A nanobody against a DUF5329 domain-containing protein

The surface this nanobody covers, on a DUF5329 domain-containing protein from Pseudomonadota, combines a helix rich in basic side chains with neighboring loops that offer polar, acidic and hydrophobic groups. All structures and outcomes here are computed, and every statement about binding comes from a prediction rather than a measurement.

Target sequence: MRRVVAVLSSCCALAQAAPPPAPVQAEIDALLAGLQASGCEFQRNGRWHAGAEAVAHLQKKRDYLENRDAIRSTEDFIGLAASESSMSSQPYRVRCAGAEPVDSRAWLLQRLQELRRKKP

Starting nanobody: QVQLQESGGGLVQAGGSLRLSCAASGSISSSFGVGWYRQAPGKQRELVAHSFKGVATNYADSVKGRFTISRDNAKNTVYLQMNSLKPEDTAVYYCNAGYIDDSDYLIDYWGQGTQVTVSS

The predicted pose of the binder on its target:
Amino acid sequence: MRRVVAVLSSCCALAQAAPPPAPVQAEIDALLAGLQASGCEFQRNGRWHAGAEAVAHLQKKRDYLENRDAIRSTEDFIGLAASESSMSSQPYRVRCAGAEPVDSRAWLLQRLQELRRKKP
Amino acid sequence: QVQLQESGGGLVQAGGSLRLSCAASGSISSSFGVGWYRQAPGKQRELVAHSFKGVATNYADSVKGRFTISRDNAKNTVYLQMNSLKPEDTAVYYCNAGYIDDSDYLIDYWGQGTQVTVSS
């Protein structure tokens, strides 16, 4: 039985931007999954969104930036995609039950530190 | 609706310098990602430089230390300073500005391009 060999298309580098390193991708995935599972709300431009809507928005910004090879670290994702509105430059905020809202940048950086402390 | 117009291209000797300008017909606030791309004959368009929130976020390896992206928000203009030019920098240079809006739509504007030719 012949092996089906996937033909490596000679696509130029522009057609297929290099993805961020796998550990960075895993950290971003974990931050987004954590936001969705947190039960916290995410504010952009004065409106509060549930975790699933927040994750969908941040994933679109992630995809945009990755297509421009602009994300090389998890901190790049937090700073460029998840910290403030592209339109208004107003900070994104996170609100969890019983707590005052905090800037999304600070919230996500704290979550990132927690992730890095829990590595096997 | 934003229209982008590049200028400053031309013929230059190797080792020389050029400054490309990209004038926008509307505001290109700090919320826009801005970038320069180039396309040499027979090649795919490649990213040259990208900036977000007034900070350069990426340079192609081939131009690092020689090219600098900047912007003047008061003039709605993005610049590419090109120093120590080499024949391999010969290409049509394109300006790009864009962002993901709060309704999850990609907003993406491209200029018509300006020719840069570096002779040996």

Numbering is sequential along each chain, with no antibody scheme. The nanobody's CDR3 lies against the target helix bearing His57, Lys60, Lys61, Tyr64 and Arg68, and reaches Arg44, Asn45 and the Ser85 to Met87 loop. CDR2 meets the target's Asp69, Leu80 and Glu84. Substitutions are always in the binder, and each design is compared with the template, the best sequence so far.

We begin with Gly98→Ser/Tyr99→Arg in CDR3. The Gly98 backbone hydrogen-bonds to the target's Tyr64, while Tyr99 lies against Ser86 and Met87. The sequence containing this pair is predicted to bind about as tightly as the template, which stays. In a shifted pose, Ser98 bonds to Tyr64, Arg99 rests on Met87, and binder Leu47 reaches target Asp69. The old contacts appear to be traded for comparable ones.

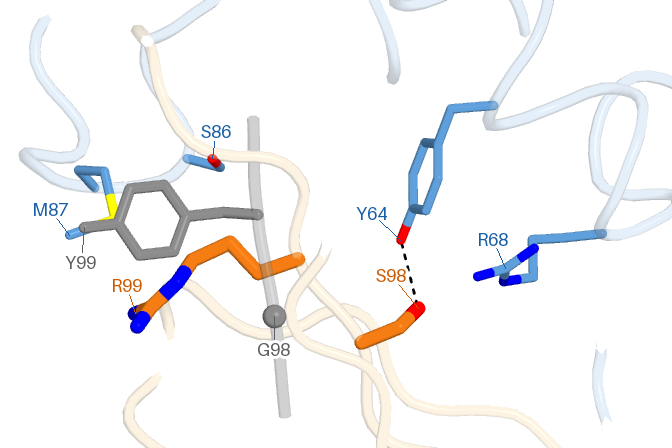
Gly98→Ser/Tyr99→Arg with target Tyr64, Arg68, Ser86 and Met87; close-ups show old side chains in gray, new ones in orange and target residues in blue. Each close-up shows one of several predicted models, with close polar atoms joined by dashes; the discussion ignores those that don't recur across predictions.

Ser30→Asp/Tyr59→Phe alters a CDR1 and a CDR2 residue, neither in consistent contact with the target. The change is predicted to be neutral for binding and is not kept. Asp30 still has no regular partner, Phe59 only grazes target Arg72, and a shift brings binder Val55 onto target Leu80. Both positions probably lie too far out to matter much.

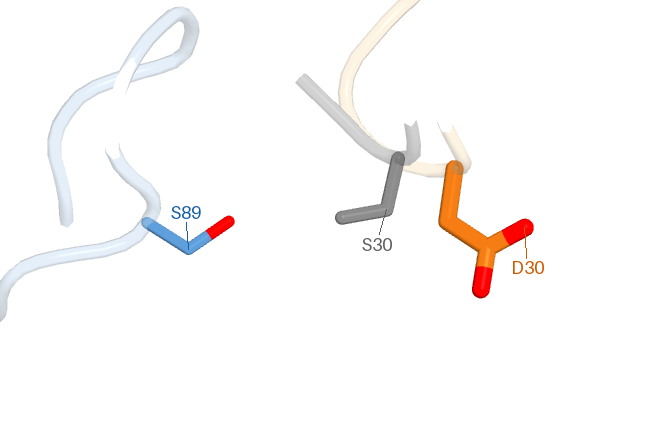
Ser30→Asp with target Ser89.

Asp102→Tyr/Asp104→Arg replaces two CDR3 acids. Asp102 hydrogen-bonds to the target's Asn45 and Ser85, and through its backbone to Arg44; Asp104 bonds to His57 and lies against Lys60. Against the template, the prediction is worse, and the pair is dropped. No reliable pose emerges. An arginine beside target Lys60 could be repelled, and tyrosine may crowd a polar site, but we cannot separate these effects.

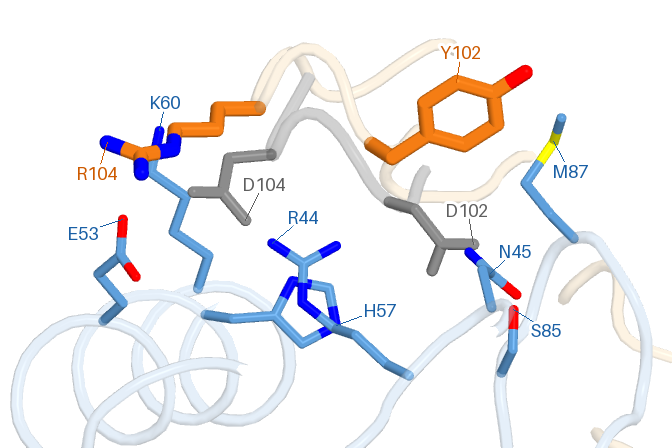
Asp102→Tyr/Asp104→Arg with target Arg44, Asn45, His57, Lys60, Ser85 and Met87.

Gly33→Lys/Asp102→Tyr pairs the same tyrosine with a CDR1 substitution, where Gly33 just brushes target Tyr64. This form is predicted to grip the target less tightly, so the template stands. Its placement is again uncertain. Tyr102 is a suspect common to both designs, although a long cation in place of glycine, near a basic helix, could be enough alone.

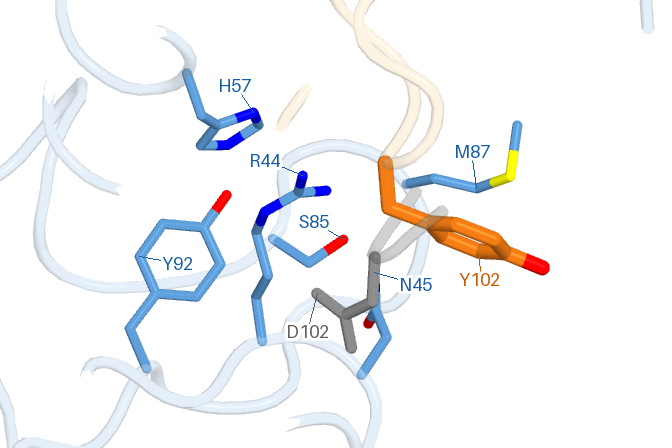
Asp102→Tyr with target Arg44, Asn45, His57, Ser85, Met87 and Tyr92.

In CDR2, Phe52→Met/Asn58→Asp changes a ring that rests on target Leu80 and an amide that hydrogen-bonds to target Asp69 and its backbone. The sequence is predicted to bind more loosely and is set aside. The model finds no dependable arrangement. Aspartate lacks asparagine's donor group and would put one negative charge beside another, while methionine gives up a flat packing surface.

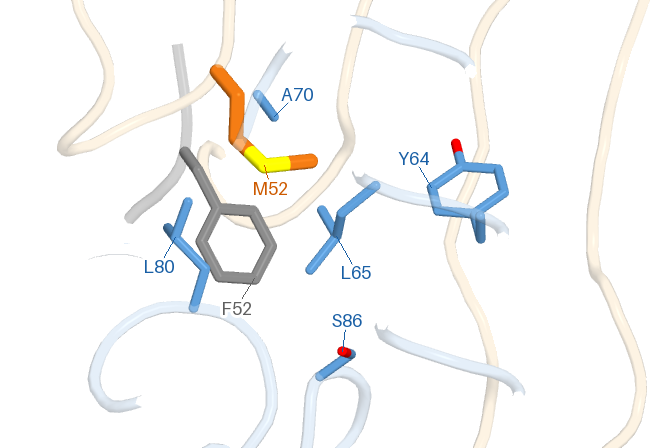
Phe52→Met with target Tyr64, Leu65, Ala70, Leu80 and Ser86.

Ala56→Tyr enlarges a CDR2 residue that has no lasting contact with the target. The substitution is computed to be neutral for binding, and the template keeps alanine. The pose adjusts and the ring settles on the target's Gly79 and Leu80. Added contact need not bring added benefit, perhaps because the rearrangement offsets it.

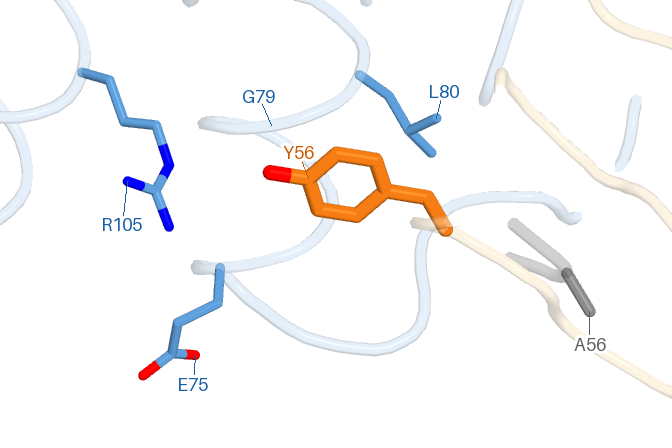
Ala56→Tyr, with the old binder laid onto the new pose, and target Glu75, Gly79, Leu80 and Arg105.

Asn58→Asp/Tyr99→Leu changes the binder's hydrogen-bonding partner for target Asp69 and the ring covering target Ser86 and Met87. Predicted binding comes out worse than the template's, and neither substitution is retained. The complex cannot be modelled with confidence. Since position 99 accepted arginine in an earlier pair, suspicion leans toward Asp58, though leucine has not been tested alone.

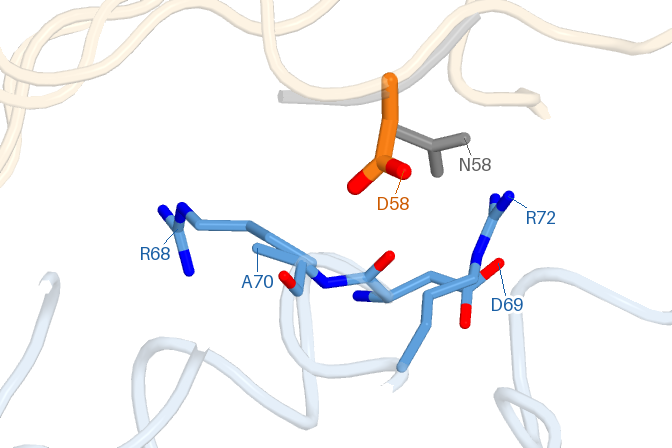
Asn58→Asp, with the variant laid onto the earlier design's pose, and target Arg68, Asp69, Ala70 and Arg72.

Asn58→Glu changes only the residue that bonds to target Asp69. This form is expected to hold the target less tightly and is discarded. It has no well-defined pose, and here a single substitution is responsible. Together with the aspartate designs, it suggests that negative charge at binder position 58 is unwelcome, plausibly because Asp69 repels it.

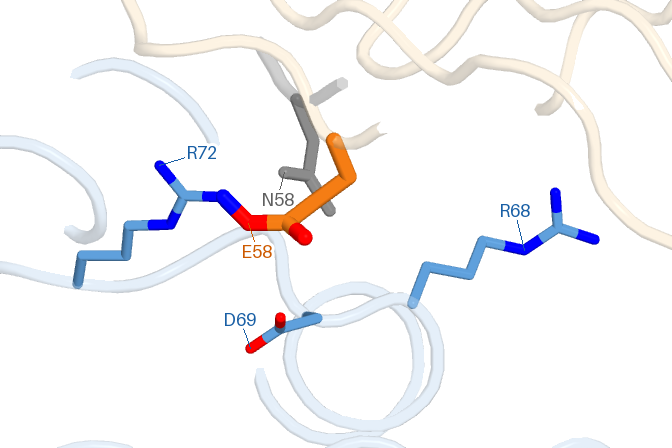
Asn58→Glu with target Arg68, Asp69 and Arg72.

Ile100→Arg replaces the CDR3 side chain that nestles against the target's Lys60, Lys61 and Tyr64. The resulting sequence is predicted to bind more loosely, so isoleucine stays. No convincing placement is found. Lysines have hydrocarbon stems that, together with a tyrosine ring, suit a nonpolar partner; arginine probably disrupts that fit while bringing positive charge to their charged tips.

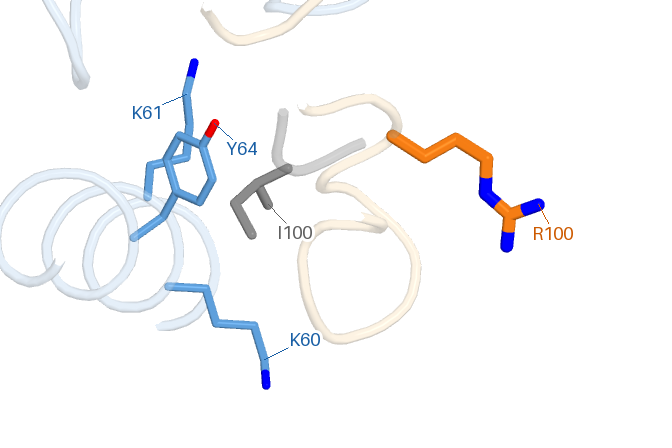
Ile100→Arg, with the variant laid onto the earlier design's pose, and target Lys60, Lys61 and Tyr64.

Asp102→Ser shortens and neutralizes the residue bonded to the target's Arg44, Asn45 and Ser85. The change is predicted to help binding, and this design becomes the template. Ser102 keeps only the backbone bond to Arg44, the pose shifts, and framework Tyr37 meets target Leu14. The local contacts do not explain the gain, which may come from the binder settling differently as a whole.

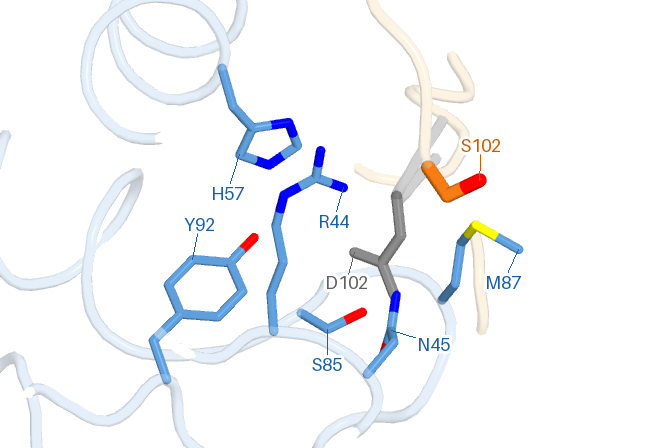
Asp102→Ser with target Arg44, Asn45, His57, Ser85, Met87 and Tyr92.

Phe52→Gly/Lys53→Ser trims two CDR2 side chains. In the new template, Phe52 sits among the target's Tyr64, Leu65, Arg68 and Ala70, while Lys53 hydrogen-bonds to Ser89 and the Ser86 backbone. The prediction is far worse than for the template, which remains. The pose becomes uncertain. Glycine presumably leaves a hydrophobic gap, and serine may be too short to replace lysine's bonds; either could contribute.

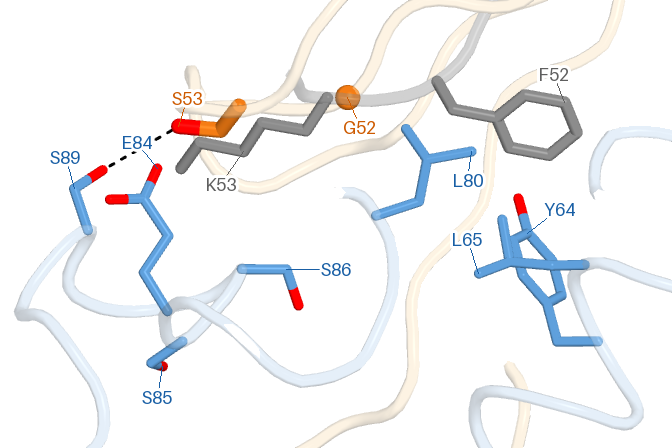
Phe52→Gly/Lys53→Ser with target Tyr64, Leu65, Leu80, Glu84, Ser86 and Ser89.

Next comes Asn58→Asp/Asp101→Glu. Asn58 now bonds to the backbone of target Arg68 and lies against Asp69, while CDR3 Asp101 only skims Arg44 and Met87. This form is predicted to grip far less tightly and is not adopted. It yields no trustworthy pose. The result fits the earlier trouble with acids at position 58, although Glu101 may share the responsibility.

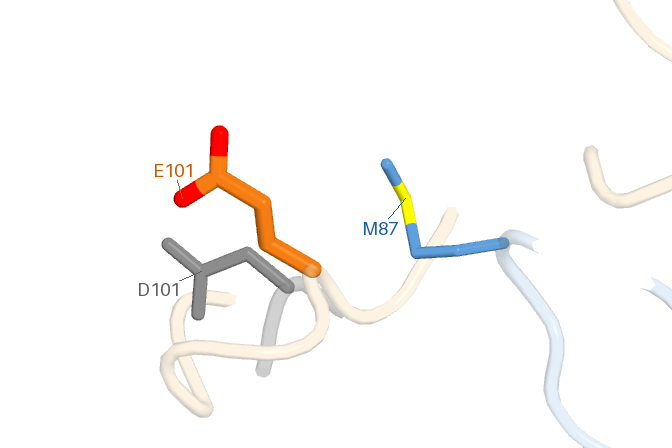
Asp101→Glu with target Met87.

Asn58→Met/Asp108→Glu changes that same asparagine and lengthens the CDR3 acid that forms a salt bridge with target Arg68. The sequence is predicted to bind more tightly and becomes the template, carrying Ser102 along. Met58 rests on target Ala70, and Glu108 keeps the bridge while also lying against Tyr64. Elsewhere, binder Leu47 meets Arg68, and binder Asp101 bonds to Asn45 and His57. An uncharged side chain near Asp69 and a longer reach toward Arg68 both seem reasonable, but neither can take the credit alone.

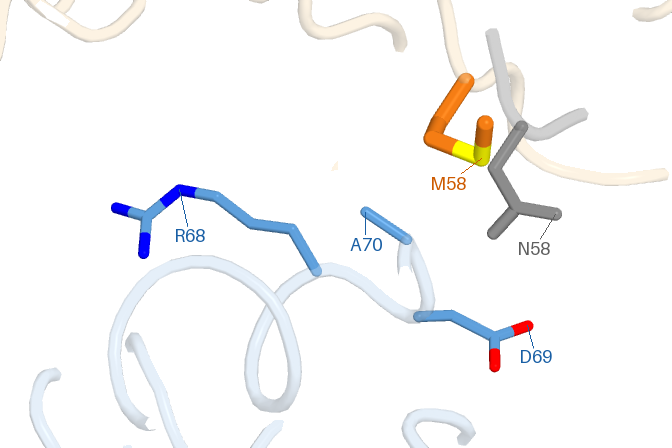
Asn58→Met with target Arg68, Asp69 and Ala70.

In Lys53→Ser/Ile100→Val, the outgoing lysine is only lightly touching target Glu84, while the isoleucine lies against Lys61 and Tyr64. The change is predicted to hurt binding greatly, and the template is unchanged. Ser53 grazes Glu84 and Ser86, and Val100 leaves the helix, merely brushing Met87. Binder Gly33 loses a backbone bond to Tyr64, and binder Leu47 loses Arg68. The shorter pair seems to loosen the hold on the helix.

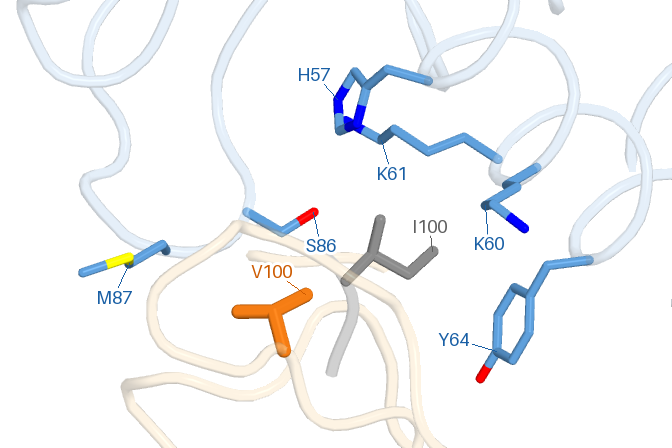
Ile100→Val with target His57, Lys60, Lys61, Tyr64, Ser86 and Met87.

Consider Ala56→His/Asp101→Asn. Ala56 currently touches target Leu80. Asp101 forms a salt bridge with target Lys61, hydrogen-bonds to Asn45, His57, Ser86 and Tyr92, and lies against Ser85 and Met87. Relative to the template, predicted binding is far worse, and the pair is left behind. In a shifted pose, His56 still meets Leu80, but Asn101 retains only a glancing contact with Met87. Losing the charged center of that network is the likelier cause, though it is not isolated.

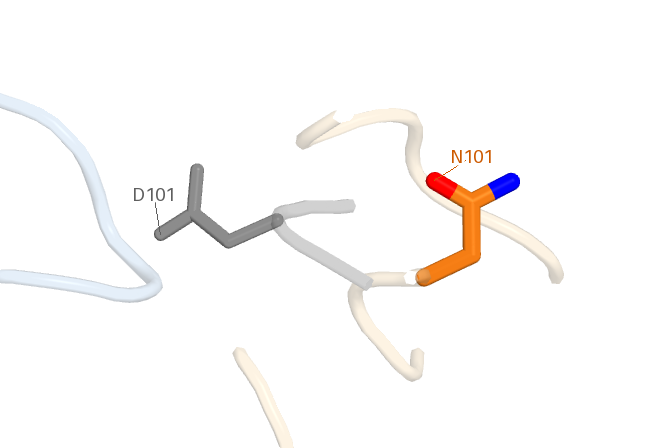
Asp101→Asn, with the old binder laid onto the new pose and no target residue close enough to be drawn.

Ser102→Asp/Ser103→Tyr restores the original aspartate and enlarges its CDR3 neighbor. In the template, these serines only skim target Met87 and Arg44, respectively. This form is predicted to grip more tightly and becomes the template. Asp102 bonds to Ser85 and, through its backbone, to Arg44; Tyr103 bonds to Asn45; both lie against Met87. As the pose shifts, binder Phe32 leaves the helix, while binder Ser31, Gln44 and Thr57 gain contacts with target Ser86, Cys11 and Arg68, respectively. Since removing Asp102 was favorable earlier, its value probably depends on the surrounding residues.

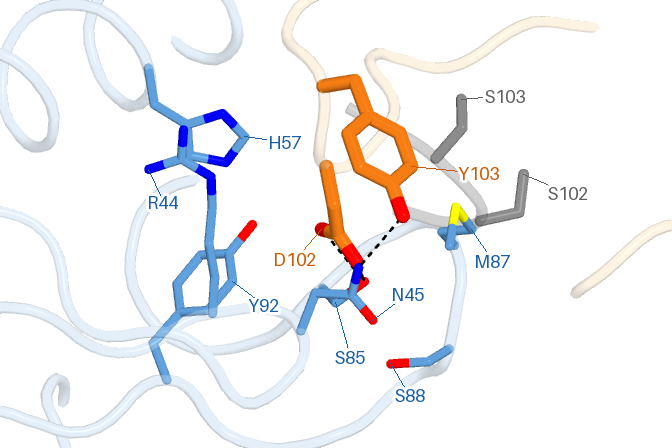
Ser102→Asp/Ser103→Tyr, with the old binder laid onto the new pose, and target Arg44, Asn45, His57, Ser85, Met87 and Tyr92.

With Ala56→Tyr/Ile100→Val, we change an alanine that again lacks a steady partner and the isoleucine seated on target Lys60, Lys61 and Tyr64. The sequence is predicted to bind more loosely, and the template holds. Tyr56 lies on target Asp76 and Leu80, and Val100 keeps isoleucine's partners, but binder Thr57 loses Arg68 and Ala70, and binder Gln44 loses Cys11. Valine may fill its site less fully, or tyrosine, though neutral on an earlier template, may now displace its neighbor.

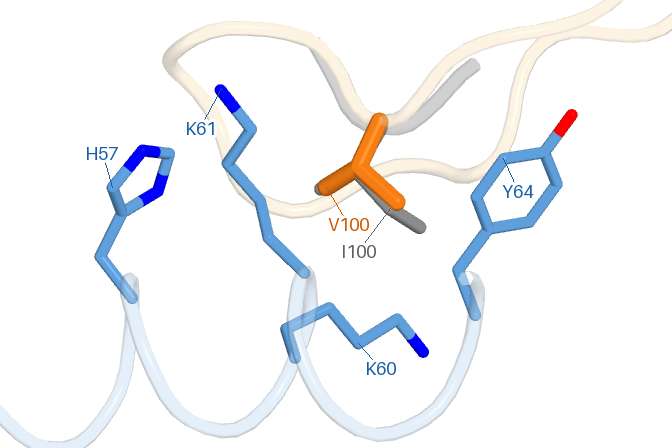
Ile100→Val with target His57, Lys60, Lys61 and Tyr64.

The best design overall is the template produced by Ser102→Asp/Ser103→Tyr. It differs from the start by Asn58→Met/Ser103→Tyr/Asp108→Glu and is predicted to bind far better, with moderate confidence in the modelled interface.

Final nanobody: QVQLQESGGGLVQAGGSLRLSCAASGSISSSFGVGWYRQAPGKQRELVAHSFKGVATMYADSVKGRFTISRDNAKNTVYLQMNSLKPEDTAVYYCNAGYIDDYDYLIEYWGQGTQVTVSS

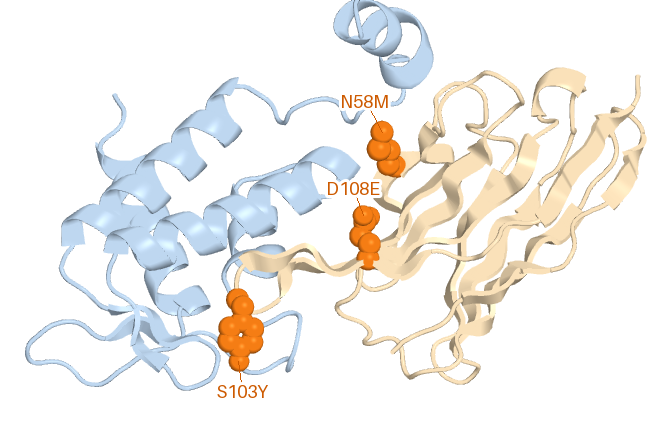
The whole final complex, with the target in pale blue, the binder in pale orange and the side chains that differ from the start as orange spheres.

Along the target's basic helix, the predictions favor nonpolar packing flanked by acids. Binder Ile100 fits against Lys60, Lys61 and Tyr64, with Leu106 also on Tyr64, while binder Asp104 meets His57 and Glu108 pairs with Arg68. Over target Met87, the favored design places the rings of Tyr99 and Tyr103, with Tyr103 and Asp102 bonding to Asn45 and Ser85. Position 102 suits a small polar residue, serine or aspartate according to context. In CDR2, the predictions favor aromatic Phe52 on target Leu65 and Leu80, Lys53 opposite Glu84, and uncharged Met58 against Arg68, Asp69 and the Ala15 to Ala17 stretch.

The clearest things to avoid, according to the predictions, are an acid at binder position 58 and arginine at 100. Paired substitutions add more tentative warnings against shrinking Phe52, Lys53 or Ile100, altering Asp101, placing tyrosine at 102, and adding positive charge at 33 or 104.